Client: My target is a YDG domain-containing protein from Physalacriaceae, possibly just one domain of it: MEAMRLMAEMDPWVKHDKFGDIDGSPVGSYWDTRKECANAGVHTQHTAGIVGSSNTGAASICTSRYYGDDDHGDVLIYVGTGGQRSQFGIPTGEQIEDQSFGHPSNAALARSKETRNPVRVIRGPSKSIYAPDKGYRYDGLYTVEDYWYDKGPQGFLQCKFRLVRKPGQPPLPEPRPLPKGRGTF

The starting minibinder is: GATVKSVREAIEMFRRSGELSAQEAADQIAIVNGVEAKYPNWTDAQLLEELKKYPGLYDVVEYVESS

Predicted complex (target, then binder):
């Protein structure tokens, strides 16, 4: 028991498998950086979009400006990880191979459908009208209702997840207004 | 302040902690090396802005800049 607990405390992946709201960081909490959000314990990885394990599910996700999430606020179609391989001279990070539910992060978020453990959703900067202009906002607990493969813009498979916000939480902020003009900016 | 050296150190830190795989870390180092070689007269600030164009490196550079 003690040796296993000490090992868990030394392994950052193992020690933060905590579901639900984090004390001190209520829904609507905001951070300028992922580093501050990780220090608060709300989304404890600095570069990864999914935190969790394939055994118990994802504890949290953070949206990314690089995948085309389909974001309706209380319903979020989140795109999983993988399939991008950044190379010098190709800065866009377009997919060059399929994503897979075999990837540990994607498996963790898929597992959340079965365990029904809630997933903390953190919205970072993106084109979504529900995203903050800058920084990172904790938008509450969602449940994973479904997951499937779908083709992305480059024709490769993406792991997609339908997350639905749990009722009874403070409402999301009003979405940003769409750019004006002749319908574009 | 934030430098290309700081970015390399952060990549290694994330590799050691498991946030980046060995392959992801190697890919990021190769990008840093390529950008530095392409722009030998740029300042660290200019180089860091170029590195931010690469998805995984954006988060690493942000981490370094947020110290």
């Amino acid at each position: 028991m003690e040796a296993m607990r000490l090992m868990a405390e030394m392994d950052p992946w193992v020690k933060h498998d905590k579901f639900g709201d984090i004390d001190g960081s209520p829904v609507g909490s905001y951070w300028d950086t992922r580093k501050e959000c990780a220090n608060a314990g709300v989304h404890t990885q600095h570069t990864a979009g999914i935190v969790g394990s394939s055994n118990t599910g994802a504890a949290s996700i953070c949206t990314s400006r690089y995948y085309g999430d389909d974001d309706h606020g209380d319903v979020l179609i989140y795109v999983g990880t993988g399939g991008q391989r950044s190379q010098f001279g190709i800065p866009t990070g377009e997919q060059i191979e399929d994503q897979s539910f075999g990837h540990p992060s994607n498996a963790a978020l898929a597992r959340s459908k079965e365990t029904r453990n809630p997933v903390r959703v953190i919205r970072g900067p993106s084109k979504s009208i529900y995203a903050p202009d800058k920084g990172y906002r904790y938008d509450g607990l969602y449940t994973v209702e479904d997951y499937w493969y779908d083709k992305g813009p480059q024709g490769f498979l993406q792991c997609k997840f339908r997350l639905v916000r749990k009722p009874g939480q403070p409402p999301l902020p009003e979405p940003r207004p769409l750019p004006k003009g002749r319908g574009t900016f | 302040g934030a430098t290309v050296k700081s970015v390399r150190e952060a990549i290694e830190m994330f590799r050691r902690s498991g946030e980046l795989s060995a392959q992801e870390a190697a890919d990021q180092i190769a990008i840093v090396n390529g950008v530095e070689a392409k722009y030998p007269n740029w300042t660290d600030a200019q180089l860091l802005e170029e590195l931010k164009k690469y998805p995984g490196l954006y988060d690493v550079v942000e981490y370094v800049e947020s110290s």

Where does it sit?

Consultant: The site is mostly loops. On the target it includes T44 to A48, R65 to Y67, and a stretch from Q84 to G93, along with R34 and K35 in a helix. All structures and outcomes here are computed, with each effect judged by comparing predicted interfaces, and none is measured.

Client: The first design makes the change E19L. Binder E19, in a loop, rests against target Q45 and H46, and hydrogen-bonds to H46 and the backbones of H46 and T47. What happens?

Consultant: That is a large predicted loss, and the binder has no reliable placement. Leucine's side chain cannot hydrogen-bond, which probably removes an anchor.

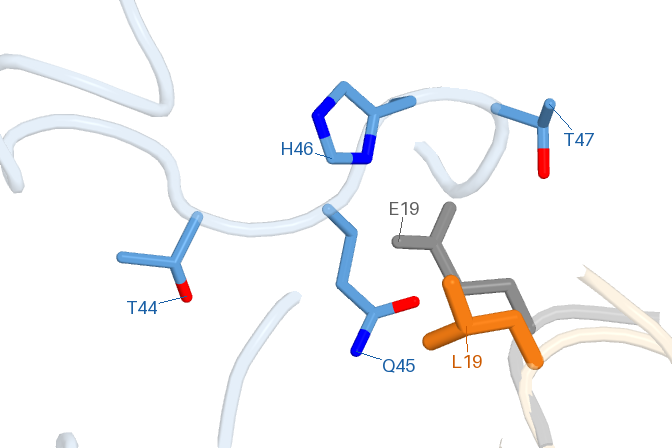
E19L laid onto the earlier pose near target T44, Q45, H46 and T47, with the old side chain gray, the new one orange and target residues blue. In every panel, a dashed line is a polar contact in that particular model; the text counts only contacts that most of the models share.

Client: What about D27F, V35A and S66Q together? Binder D27 forms a salt bridge with target R85, V35 touches target F88, and S66 touches target T33.

Consultant: They give a predicted loss. F27 meets R85 without the charge pairing, A35 still touches F88, and Q66 hydrogen-bonds to target T33 and E36. Binder E19 also loses its bond to the T47 backbone. The lost polar contacts may outweigh the new ones, but no single change can be blamed.

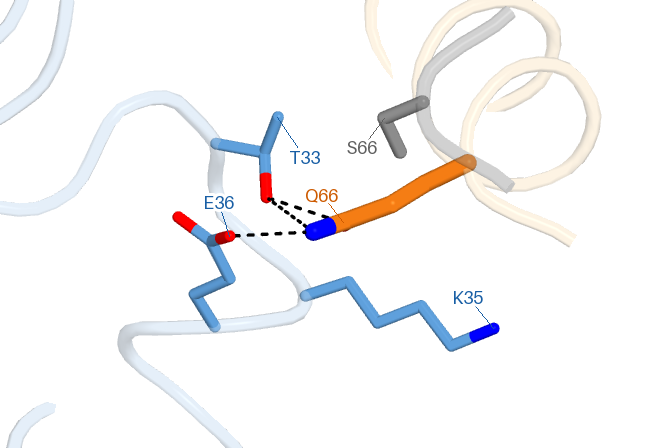
S66Q beside target T33, K35 and E36.

Client: And E19Q, at the glutamate that bonds to target H46 and T47?

Consultant: A predicted loss against the start. Q19 keeps the contact with Q45 and the bond to the H46 backbone, but drops the other hydrogen bonds. Glutamine has the same reach, so the carboxylate, with both oxygens accepting bonds, seems to matter.

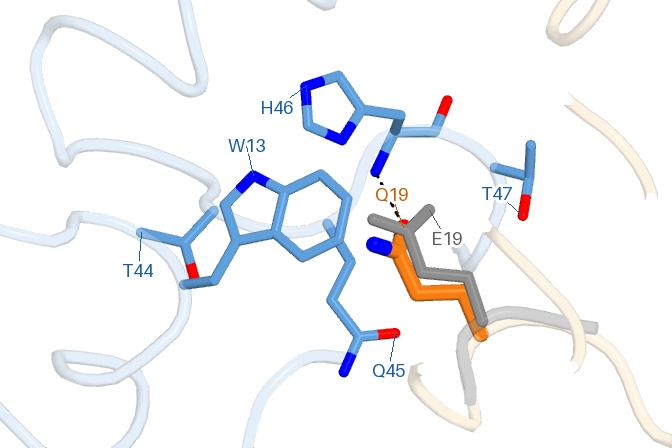
E19Q among target W13, T44, Q45, H46 and T47.

Client: How does E19A fare in that spot by target Q45, H46 and T47?

Consultant: The predicted loss is large, and the complex becomes uncertain. Like leucine, alanine offers no side-chain hydrogen bonds, while glutamine keeps part of the network and suffers less.

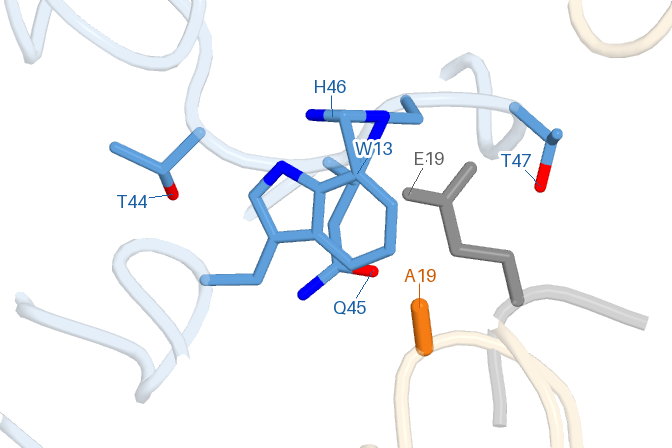
E19A with target W13, T44, Q45, H46 and T47.

Client: Next is A30L, in the binder's second helix, where alanine only grazes target F88.

Consultant: The prediction is essentially unchanged, so the start remains the best design so far. Leucine also just grazes F88, so the extra bulk apparently finds nothing to fill.

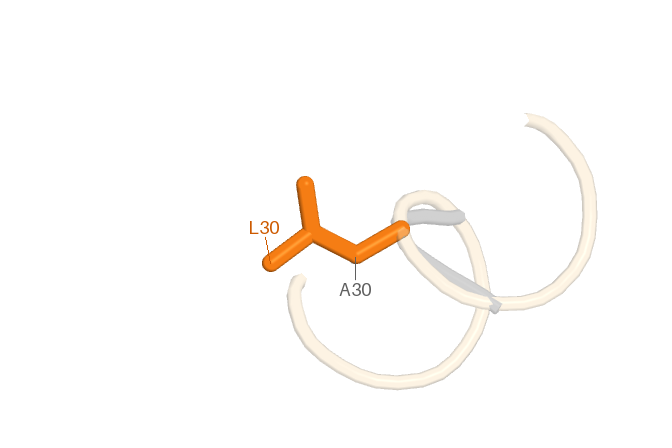
A30L, with no target residue close enough to be drawn.

Client: What does G34P do? That glycine, in the same helix, also skims target F88.

Consultant: It brings a predicted loss. P34 makes no lasting target contact, and binder I31 and K38 both leave F88. Proline lacks the backbone NH a helix needs, so it may distort this stretch.

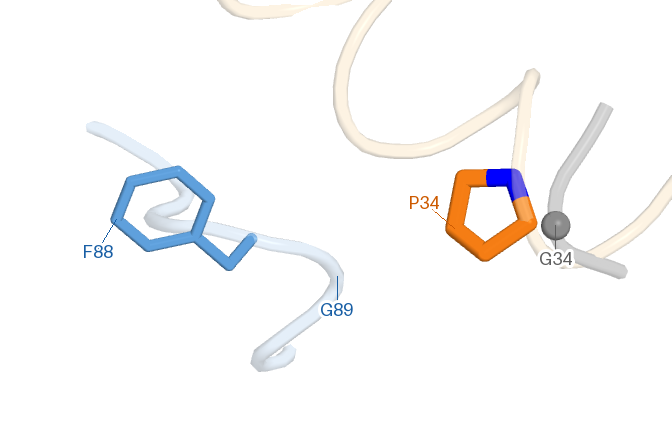
G34P near target F88 and G89.

Client: Now take K53R, Y54M and Y58N. Binder K53 brushes target P91 and T92. Y54 lies against target F88, I90 and P91 and bonds to the G89 backbone, while Y58 meets target R65 and Y66.

Consultant: This is a predicted gain, and it becomes the best design so far. The binder shifts: R53 and M54 make only light contacts, including target Y66 and G93, and N58 sits against Y66. Binder P55 reaches target Q84 and binder D59 reaches target R34, although some contacts go, including E19's bond to the T47 backbone. Removing the tyrosine rings may let the binder settle differently, but the credit belongs to the set.

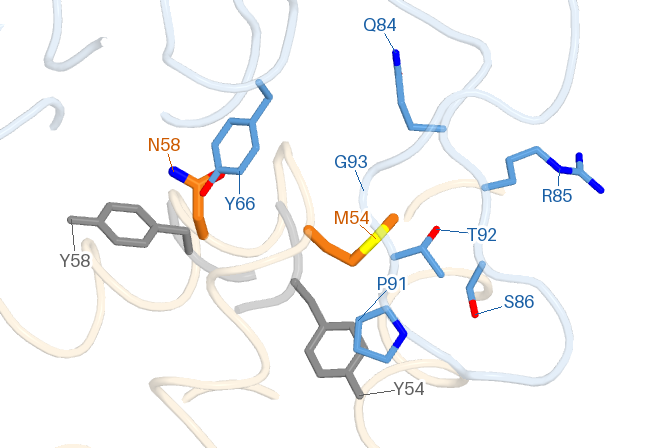
Y54M and Y58N with target Y66, Q84, R85, S86, P91, T92 and G93.

Client: Building on that, what about F14Q? F14, in the binder's first helix, leans on target H46 and T47.

Consultant: A large predicted loss follows, with no dependable docking position. The ring probably supplies a broad nonpolar face beside E19's hydrogen bonds, which a flexible polar amide cannot replace.

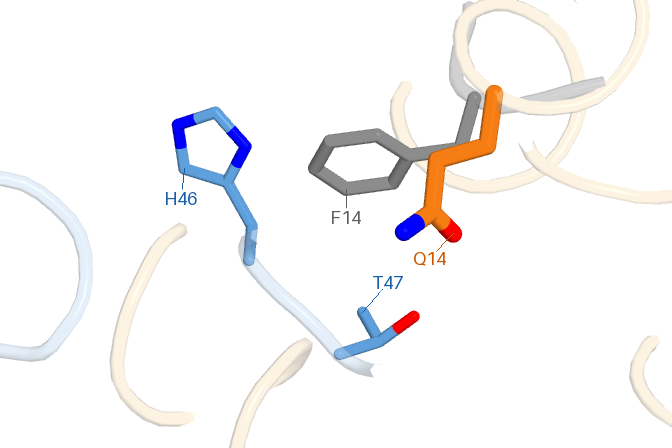
F14Q laid onto the earlier pose, beside target H46 and T47.

Client: And G56R? This binder loop glycine has only a faint contact with target T47.

Consultant: It yields a predicted gain and is carried forward as the best design so far. R56 hydrogen-bonds to the side chain and backbone of T47 and lies along T47 and A48. Elsewhere, binder E50 meets target P91, M54 meets target R85, and N58 bonds to target Y66. Arginine's length and hydrogen-bond donors likely bridge a gap that glycine leaves open.

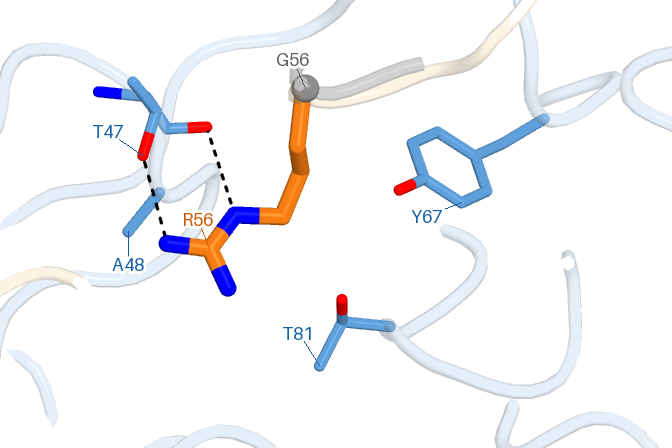
G56R with target T47, A48, Y67 and T81.

Client: What happens with M54N, given that binder M54 now nestles against target R85 and P91?

Consultant: The result is a large predicted loss, and the binder's position is unresolved. Tyrosine and methionine both allow a defined complex here, so asparagine may be too short and polar to cover the proline ring and arginine's carbon chain.

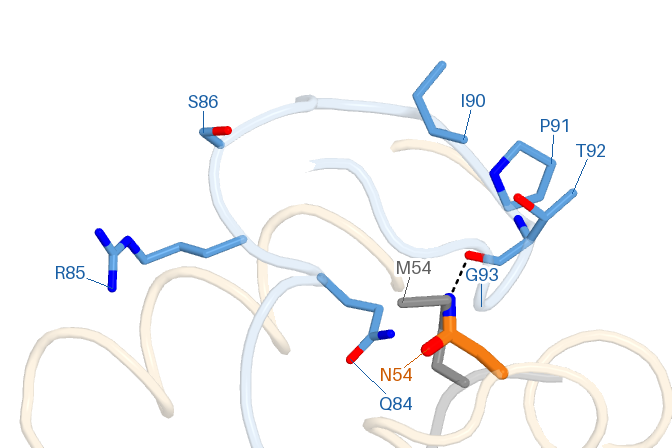
M54N with target Q84, R85, S86, I90, P91, T92 and G93.

Client: Consider I31K, D59S and V60L. Binder I31 touches target S86. D59 contacts target T47 and now forms a salt bridge with target R34, and V60 hardly reaches T47.

Consultant: Together they cause a large predicted loss. The binder moves, K31 bonds to the backbone of target Q84, and S59 and L60 touch T47. The salt bridge is gone, as are the E50 contact with P91 and the M54 contact with R85. Losing the bridge, or putting lysine beside the positive R85, could each contribute.

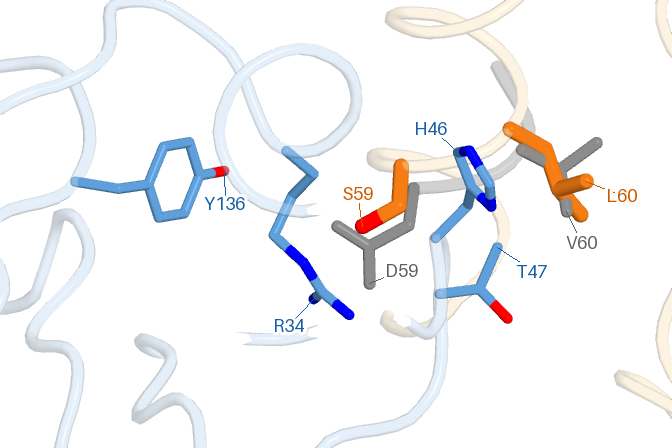
D59S and V60L with target R34, H46, T47 and Y136.

Client: How about F14N, E24S and D59S? Binder F14 covers target H46 and T47, E24 is just within reach of target H103, and D59 pairs with target R34.

Consultant: Again the predicted loss is large, and no trustworthy arrangement emerges. Given F14Q, removing the ring could be enough, so this says little about E24S or D59S separately.

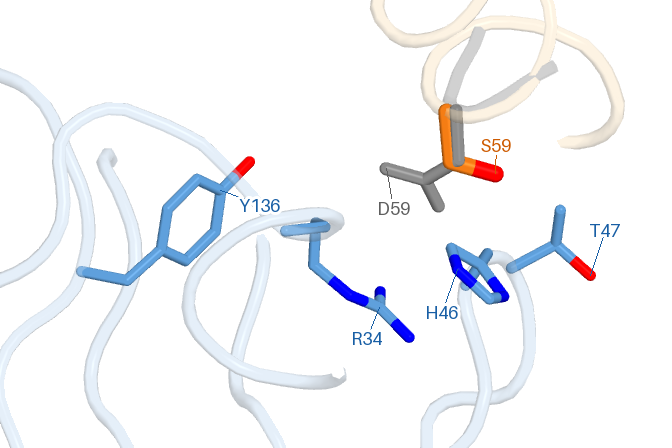
D59S laid onto the earlier pose, with target R34, H46, T47 and Y136.

Client: Then V32T, R53K and R56G. Binder V32 has no regular target contact, R53 now lies against target P91 and bonds to its backbone, and R56 holds target T47 and A48.

Consultant: That comes out as a predicted loss. T32 stays off the target, K53 only skims target Y66 and G93, and G56 scarcely meets T47. The N58 bond to Y66 and the E50 contact with P91 also disappear. Undoing the G56R gain is a likely cause, and the part played by R53K remains unclear.

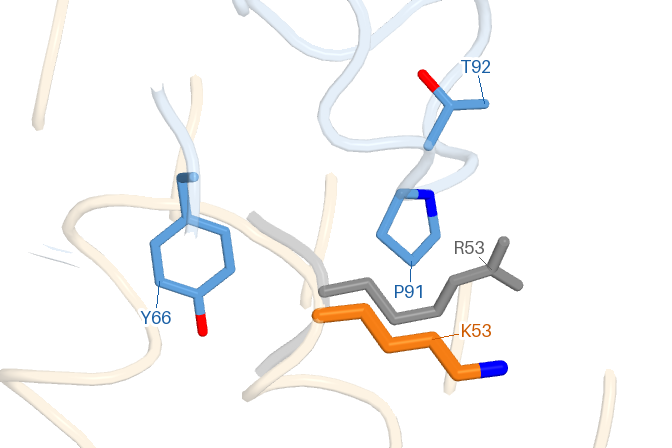
R53K near target Y66, P91 and T92.

Client: What does I31Q do alone, where the binder's isoleucine touches target S86?

Consultant: It makes for a predicted loss. Q31 still touches S86, so its own contact doesn't explain the result. However, binder E50 leaves P91 and M54 leaves R85, as in the design containing I31K. Isoleucine may help hold the neighbouring residues in place.

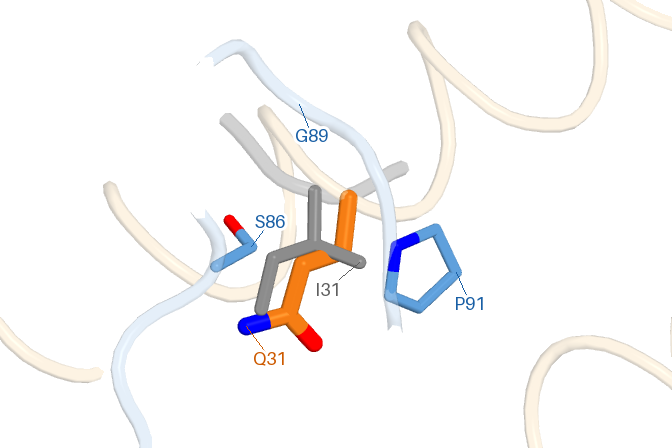
I31Q with target S86, G89 and P91.

Client: And V35F? Binder V35 currently rests on target P91.

Consultant: Here the prediction shows a large loss. F35 meets target F88 instead, E50 and M54 lose those same contacts, and binder P55 leaves target Y67. The ring is probably too bulky to let the target loop sit close.

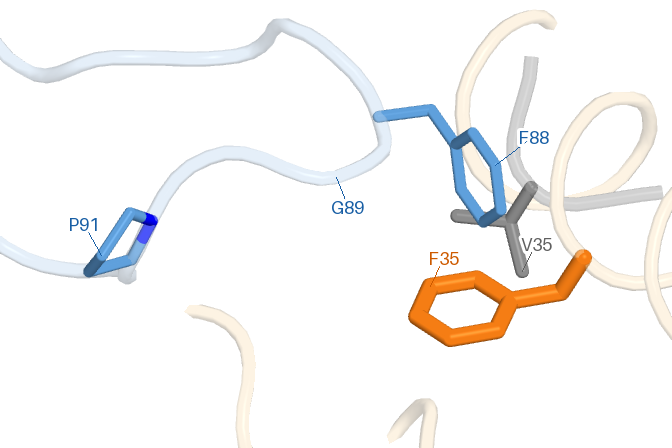
V35F with target F88, G89 and P91.

Client: Which design is best overall?

Consultant: The one with K53R, Y54M, G56R and Y58N. It shows a large predicted gain over the start and a confidently modelled interface, though real binding is unknown. Its sequence is: GATVKSVREAIEMFRRSGELSAQEAADQIAIVNGVEAKYPNWTDAQLLEELKRMPRLNDVVEYVESS

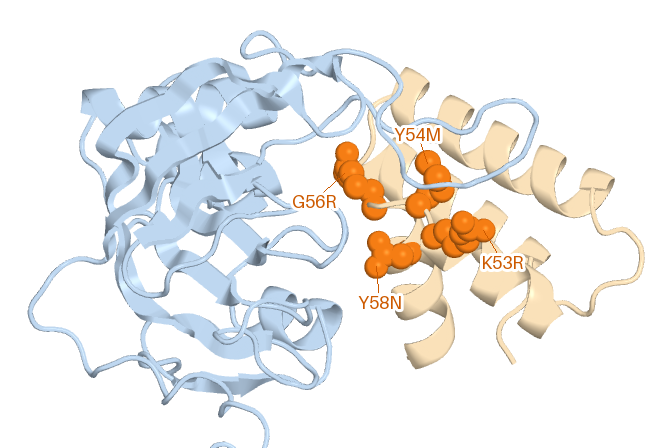
The whole final complex, with the target pale blue, the binder pale orange and the side chains that differ from the start as orange spheres.

Client: So what does this target want from a binder?

Consultant: The predictions favor a close grip on the target's H46 and T47 loop, using an aromatic ring at binder position 14, a carboxylate at 19 and arginine's long, hydrogen-bonding side chain at 56. Against the target's R85 to P91 loop, they favor nonpolar residues that fit: isoleucine at 31, compact valine at 35 and methionine at 54. Binder R53, N58 and D59 add polar links to target P91, Y66 and R34 respectively, though none is tested alone.

They argue against removing the acid at 19, putting polar amides at 14, 31 or 54, placing proline at 34, or crowding position 35 with a bulky ring.